# Fitting a minibinder to a Myb-like domain

A surface that mixes positive charge with greasy side chains poses a chemical problem: a binder must cover the nonpolar parts without stranding charges away from water. Such was the site on this Myb-like domain-containing protein from Pleurodeles waltl, where arginines and lysines lay beside a tryptophan and aliphatic residues. The binder was a helical miniprotein of 66 residues. All structures and binding effects described here were computed, not measured.

Target sequence: MDVPRGAGERAPAFTQEELEKLVEGVLPLYGRLYGRPEVQVSTHQRRAHWHAIAKEVWTLGVYNRQSTHCRKRWEDRRRWARKITEALLGKSSQSGRGDRRALTPLMRRILAVAYPDMDGRLKATQQSQGGTHRPYFCLEG

Starting binder: SDDDDEDFRFIMDILRDLLRLVRAGELSREIAYHVATVFRSDIRKFSSEEQRAAFEEVIERIRRAR

Co-folded model of the target and the binder:
Amino acid sequence: MDVPRGAGERAPAFTQEELEKLVEGVLPLYGRLYGRPEVQVSTHQRRAHWHAIAKEVWTLGVYNRQSTHCRKRWEDRRRWARKITEALLGKSSQSGRGDRRALTPLMRRILAVAYPDMDGRLKATQQSQGGTHRPYFCLEG
Amino acid sequence: SDDDDEDFRFIMDILRDLLRLVRAGELSREIAYHVATVFRSDIRKFSSEEQRAAFEEVIERIRRAR
Repeated sequence: MDVPRGAGERAPAFTQEELEKLVEGVLPLYGRLYGRPEVQVSTHQRRAHWHAIAKEVWTLGVYNRQSTHCRKRWEDRRRWARKITEALLGKSSQSGRGDRRALTPLMRRILAVAYPDMDGRLKATQQSQGGTHRPYFCLEG
Repeated sequence: SDDDDEDFRFIMDILRDLLRLVRAGELSREIAYHVATVFRSDIRKFSSEEQRAAFEEVIERIRRAR
């Protein structure tokens, strides 16, 4: 806290590379960080995972991020991926089709892990032509 | 705040990527505009007048893209 990192009281914004490293660190641990109690690890272990994620981000040498800030950045990005996807799904039901490309590649990776049902619904709208709906989501058919 | 500036930058990166995709013919202008306008409430909540103006400028560029 008492060791300044350039601008004094304010850390610089995450670079794209830092965000990618952050997301890459979280995704394989998603069930351990956010899963149901039987797969989720203890509070202490979750804090250790966030510290390790922050250290991985620091390997880029840009800025030594606090683990709590890394968690906040991840959770904000997850929220926005959901928000964009909800908008696309609403539009596709009203005007034809959503387009998954409106999500950045990073957000698509987040969506696939954190919201697989929404991801599947969005992928289905990409494959539809002429507004035809599949009556049931059971198999790839 | 510091997180607000980071959020603004991230939203602007999203908008610029949407514009790039529209210009490349990879995403429809109408979808890109719809998605971009979703962020208006976030921008109003935490951005300065200067940031809001920059945000709306990119939205207009998306609306006018060929």

## 1. p.Ile14Trp

Ile14, in the binder's first helix, rested against target Met107. With p.Ile14Trp, the candidate was predicted to outperform the starting binder and became the working design. The tryptophan lay against target Ile84 and hydrogen-bonded to the backbone of Ala102. An indole offers both a broad nonpolar face and an NH donor, which probably suited this spot.

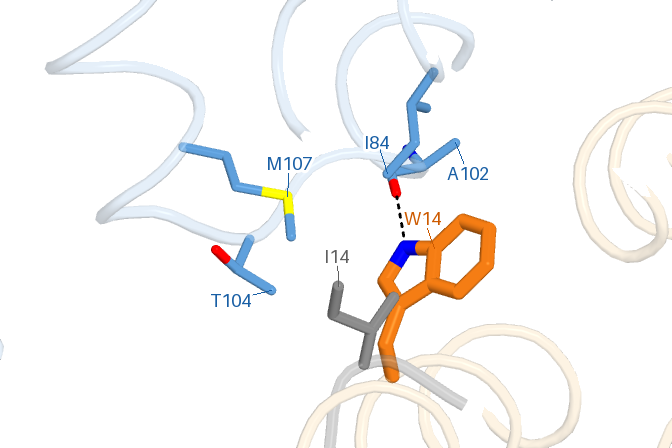
Binder mutation p.Ile14Trp near target Ile84, Ala102 and Met107, with the old side chain gray, the new one orange and target residues blue. Here and below, any dashes link polar atoms that lie close in one sampled model; the description keeps to bonds found in a majority of the models.

## 2. p.Glu6Met

Glu6, in the first helix, formed salt bridges with target Arg73 and Arg77, touched Ala13 and Phe14, and hydrogen-bonded to the Phe14 backbone. The mutation counted as neutral for predicted binding and was not kept. Methionine met target Ala13, Phe14 and Leu19, perhaps repaying the lost polar bonds with nonpolar contact.

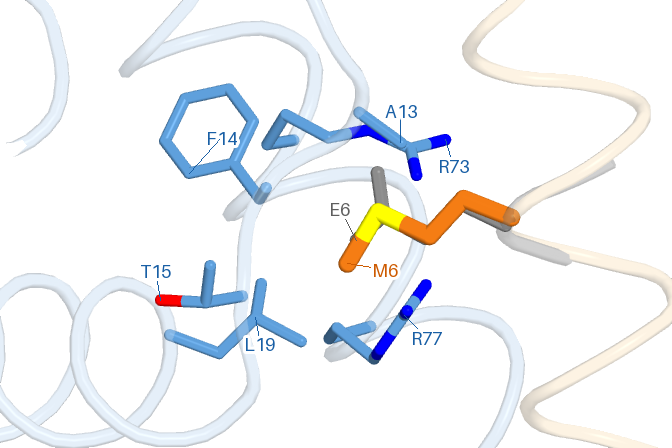
p.Glu6Met beside target Ala13, Phe14, Leu19, Arg73 and Arg77.

## 3. p.Asp3Ser and p.Leu18Phe

In the first helix, Asp3 engaged target His69, Lys72 and Arg73, while Leu18 touched Ala102. The main point about this pair was that it greatly weakened the predicted interaction, so it was dropped. The binder shifted, and both new residues only grazed the target. Lost charge or an oversized ring could have been responsible.

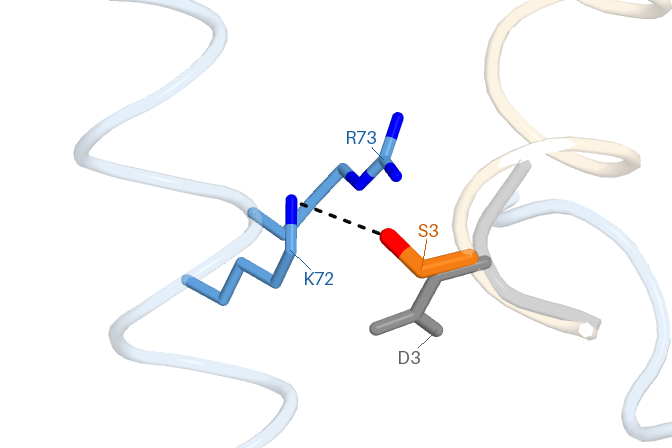
p.Asp3Ser near target Lys72 and Arg73, with the old binder superimposed on the new pose.

## 4. p.Asp3Leu

This mutation alone removed Asp3's hydrogen bond to target His69 and salt bridge to Lys72. The candidate was predicted to perform like the working design, which stayed. Leucine found no lasting partner, but the binder shifted and its Asp4 paired with target Arg73. Asp3 thus seemed dispensable, casting suspicion on p.Leu18Phe in candidate 3.

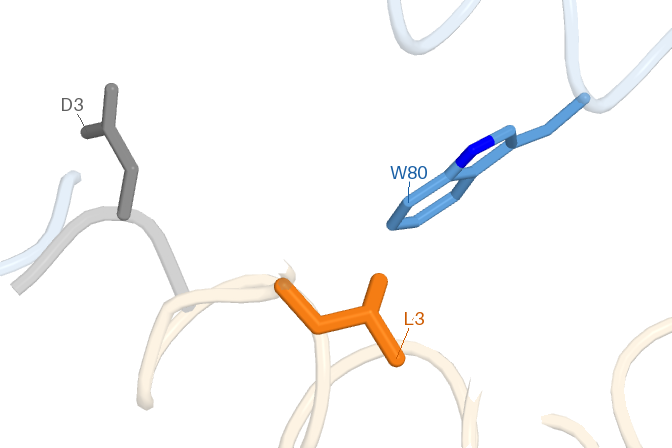
p.Asp3Leu and target Trp80, with the old binder superimposed on the new pose.

## 5. p.Glu26Gly and p.Asp42Glu

Glu26, in the binder's loop, skimmed target Arg101; Asp42, in the second helix, paired with Lys83. These mutations amounted to a neutral change in modelled binding and were set aside. The glycine backbone hydrogen-bonded to target Arg101, and the longer acid reached both Arg79 and Lys83. Extra ion pairing brought no evident gain, possibly because water competes well for surface charges.

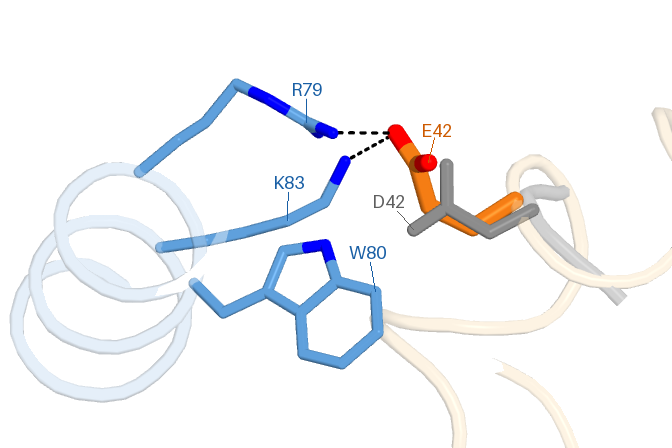
p.Asp42Glu with target Arg79, Trp80 and Lys83.

## 6. p.Ile11Thr and p.Leu27Ala

Ile11, in the first helix, leaned on target Trp80, and loop residue Leu27 on Asp99 and Ala102. What mattered was that the pair sharply weakened the computed interaction; it was discarded. Both smaller side chains nearly lost touch, the binder moved, and its Asp7 lost a salt bridge to target Arg77. Reduced nonpolar coverage at either position was a plausible cause.

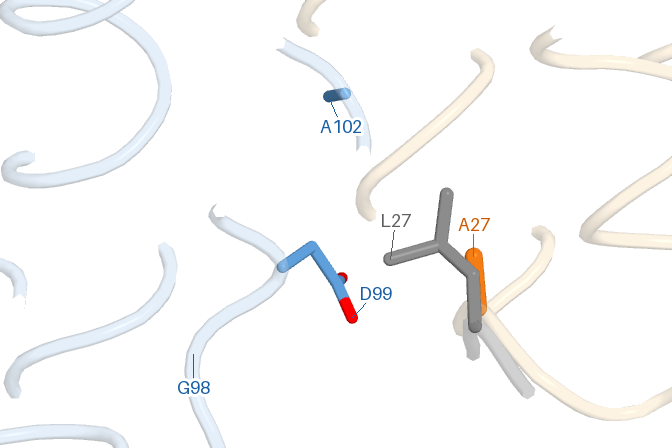
p.Leu27Ala near target Gly98, Asp99 and Ala102.

## 7. p.Glu26Phe and p.Val35Ser

Glu26 lay at the fringe of target Arg101, while Val35, in the second helix, sat against Ala87 and Leu88. On assessment, the candidate underperformed the working design in predicted binding and was rejected. Phenylalanine contacted target Arg101, but serine made only faint contacts. A small hydroxyl side chain probably matched that greasy patch poorly.

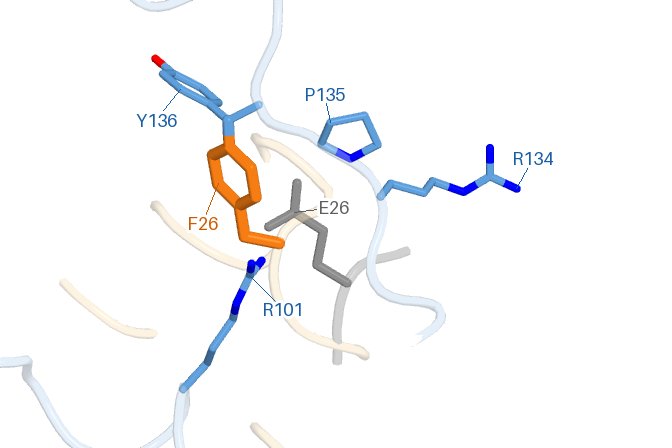
p.Glu26Phe with target Arg101, Arg134, Pro135 and Tyr136.

## 8. p.Glu30Asp and p.Phe39Gln

In the second helix, Glu30 had no consistent partner, whereas Phe39 covered target Trp80, Lys83 and Ile84. The pair could be regarded as neutral for expected binding and was not adopted. Aspartate brushed target Lys91, and glutamine retained little of the ring's contact. A new hydrogen bond from binder Ser41 to target Lys83 may have compensated.

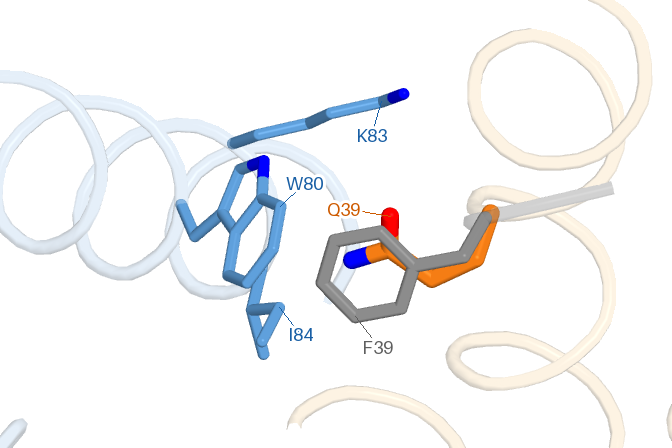
p.Phe39Gln facing target Trp80, Lys83 and Ile84.

## 9. p.Arg9Gln and p.Glu26Phe

Arg9, in the first helix, made no stable contact, and Glu26 only just reached target Arg101. Together the mutations left the predicted interaction essentially alone, and the working design stood. Glutamine remained unengaged, and phenylalanine again met target Arg101. Tolerance of Phe26 here pointed to p.Val35Ser as the liability in candidate 7.

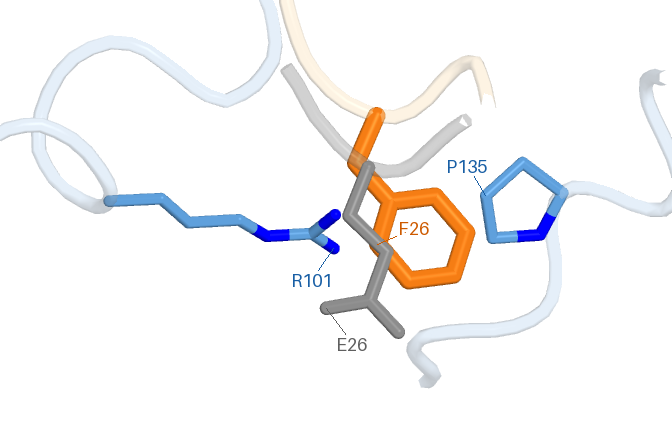
p.Glu26Phe beside target Arg101 and Pro135.

## 10. p.Glu6Tyr and p.Val35Asn

Glu6 linked target Ala13 and Phe14 with Arg73 and Arg77; Val35 touched Ala87 and Leu88. This candidate was predicted to fall far short of the working design and was abandoned. The binder shifted, with tyrosine hydrogen-bonding to target Asp76 and asparagine to the Asp99 backbone, while binder His34 lost hold of target Ala87. A polar residue 35 again accompanied a loss, although tyrosine may have contributed.

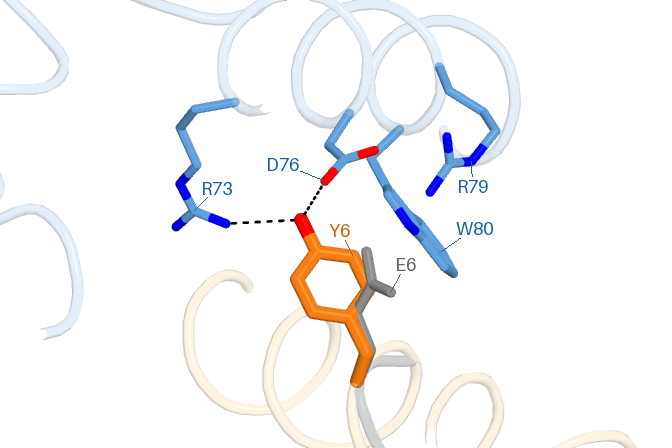
p.Glu6Tyr near target Arg73, Asp76 and Trp80, with the old binder superimposed on the new pose.

## 11. p.Phe10Leu and p.Leu21Asn

In the first helix, Phe10 contacted target Arg77, Trp80 and Met107, and Leu21 contacted Arg101. The pair represented an upgrade to predicted binding and entered the working design. Leucine settled against target Leu19 and Trp80, asparagine hydrogen-bonded to the Arg101 backbone, and binder Glu30 gained a salt bridge to target Lys91. Better seating may have explained the gain, but neither mutation was tested alone.

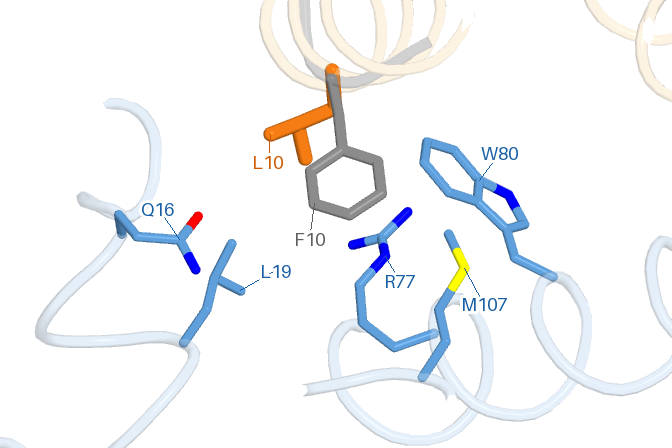
p.Phe10Leu among target Gln16, Leu19, Arg77, Trp80 and Met107.

## 12. p.Glu6Met and p.Glu26Val

Glu6 still touched target Ala13 and Phe14 and paired with Arg73, while Glu26 now paired with Arg101. The key result was that these mutations strengthened the modelled interaction, and both were carried forward. Methionine lay against target Thr15, valine skirted Gly98 and Arg101, and binder Asp3 took over the hydrogen bond to the target's Phe14 backbone. Because p.Glu6Met had been neutral earlier, the gain may have depended on Val26 or on the changed background.

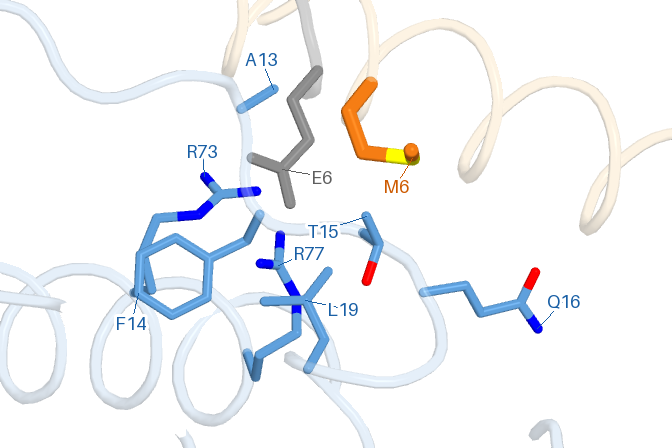
p.Glu6Met with target Ala13, Phe14, Thr15 and Arg73.

## 13. p.Ile11Val and p.Asp42Ser

Ile11 rested on target Trp80, and Asp42 formed a salt bridge with Lys83. The candidate was predicted to underperform the working design by a wide margin and was dropped. Valine still touched target Trp80 and serine hydrogen-bonded to Lys83, but binder Asp3 lost its contacts with target Ala13, Phe14 and Arg73. Either the missing carbon or the missing charge could have unsettled the fit.

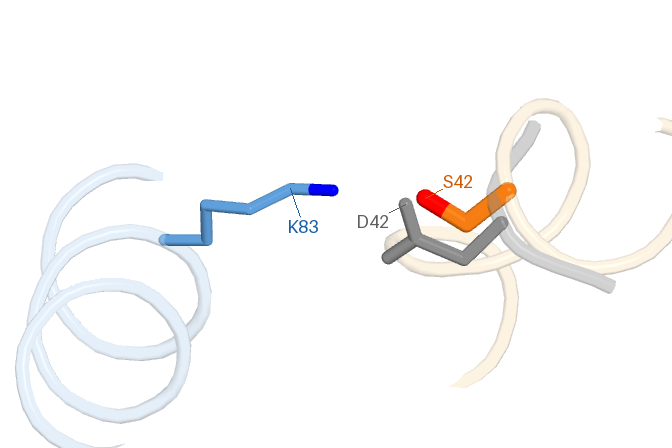
p.Asp42Ser beside target Lys83.

## 14. p.Glu30Leu

Glu30 lay against target Lys91 and paired with its charge. Its replacement proved neutral for computed binding and was not retained. Leucine made no persistent contact, suggesting that the salt bridge had been worth little.

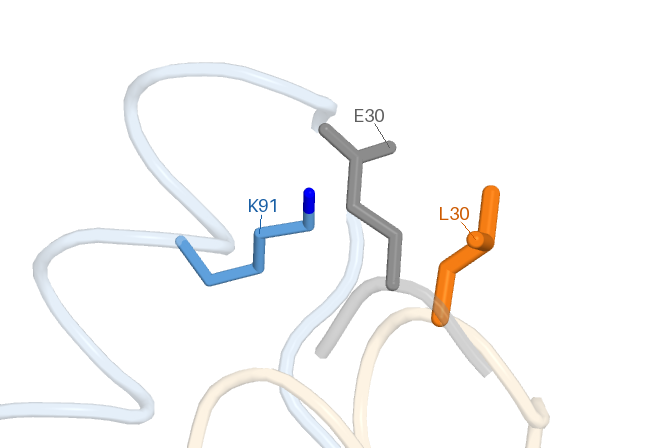
p.Glu30Leu near target Lys91.

## 15. p.Asn21Leu and p.His34Arg

Asn21 hydrogen-bonded to the target's Arg101 backbone; His34, in the second helix, bonded to the Ala87 backbone and touched Lys91. The pair left the expected interaction much as it was, and the working design remained. Leucine hardly reached target Arg101, while arginine bonded to the backbones of Ala87 and Leu88. Either Asn21 contributed little or the arginine offset its loss.

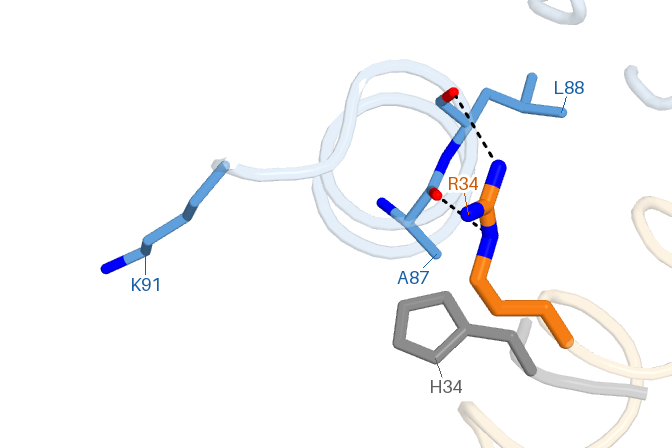
p.His34Arg with target Ala87, Leu88 and Lys91.

## 16. p.Glu30Lys and p.Phe39Met

Glu30 paired with target Lys91, and Phe39 covered Trp80 and Ile84. When assessed, the candidate matched the working design in predicted binding and did not replace it. Lysine found no regular partner, while methionine preserved the contacts with target Trp80 and Ile84. An aromatic ring was apparently unnecessary there.

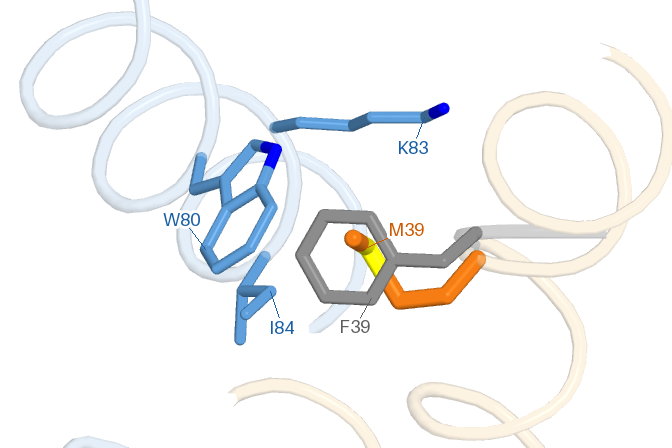
p.Phe39Met against target Trp80, Lys83 and Ile84.

## 17. p.Ile11Thr and p.Leu27Phe

Ile11 touched target Trp80, and Leu27 touched Ala102. The pair amounted to a large downgrade in predicted binding and was rejected. Threonine still met target Trp80 and phenylalanine spread over Asp99, Arg101 and Ala102, but binder Asp7 lost contact with target Trp80. Every candidate that shortened Ile11 had fared much worse, implicating that position, although each carried a second mutation.

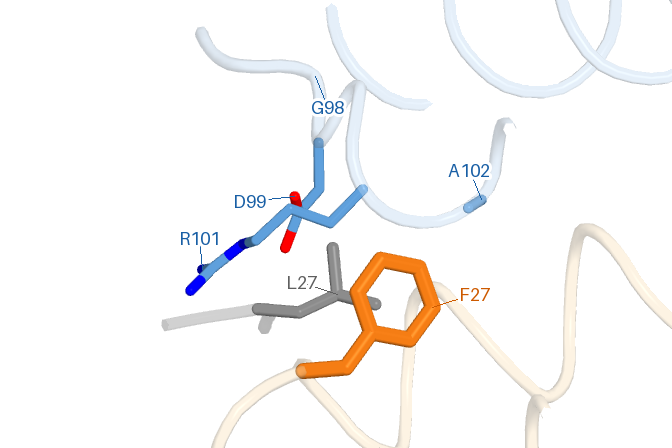
p.Leu27Phe near target Gly98, Asp99, Arg101 and Ala102.

## 18. p.Glu30Gly

This mutation removed the side chain that paired with target Lys91. It left the modelled interaction about the same and was not adopted. Glycine made no lasting contact, and binder Leu27 slipped away from target Ala102. As with leucine and lysine, the charge at position 30 appeared expendable.

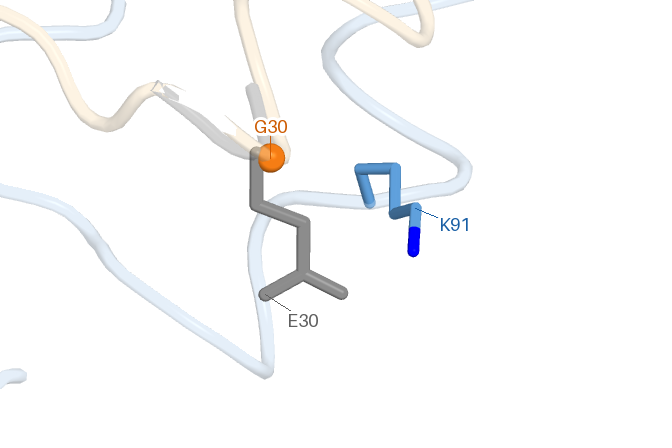
p.Glu30Gly near target Lys91.

## The final design

The best design was candidate 12, carrying p.Glu6Met, p.Phe10Leu, p.Ile14Trp, p.Leu21Asn and p.Glu26Val. It was predicted to bind far better than the starting binder, with a confidently modelled interface.

Final binder: SDDDDMDFRLIMDWLRDLLRNVRAGVLSREIAYHVATVFRSDIRKFSSEEQRAAFEEVIERIRRAR

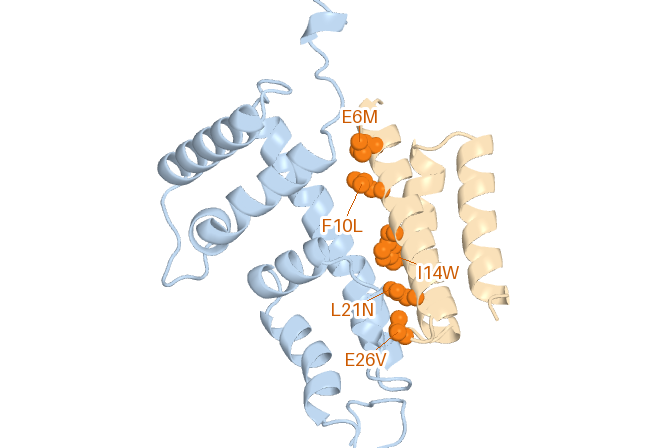
The final complex, with the target pale blue, the binder pale orange and side chains that differ from the start shown as orange spheres.

## What the target wanted

The predictions favored a nonpolar core over target Trp80, Ile84, Ala87, Leu88 and Ala102. Tryptophan at binder position 14, combining bulk with a backbone hydrogen bond, was the only gain traced to a single mutation. Paired mutations supported keeping Ile11 against target Trp80, Val35 against Ala87 and Leu88, and, less firmly, leucines at 18 and 27 near Ala102. Leu10 with Asn21, and Met6 with Val26, were favored as pairs.

Around this core, binder Asp7 paired with target Arg73 and Arg77, though it was never varied, and an acid at binder position 42 seemed worth keeping opposite target Lys83. Binder positions 3, 26, 30, 34 and 39 tolerated at least some replacements. The predictions argued against shortening residue 11 or making residue 35 polar, and advised caution with rings at 18 and 27 or loss of the charge at 42.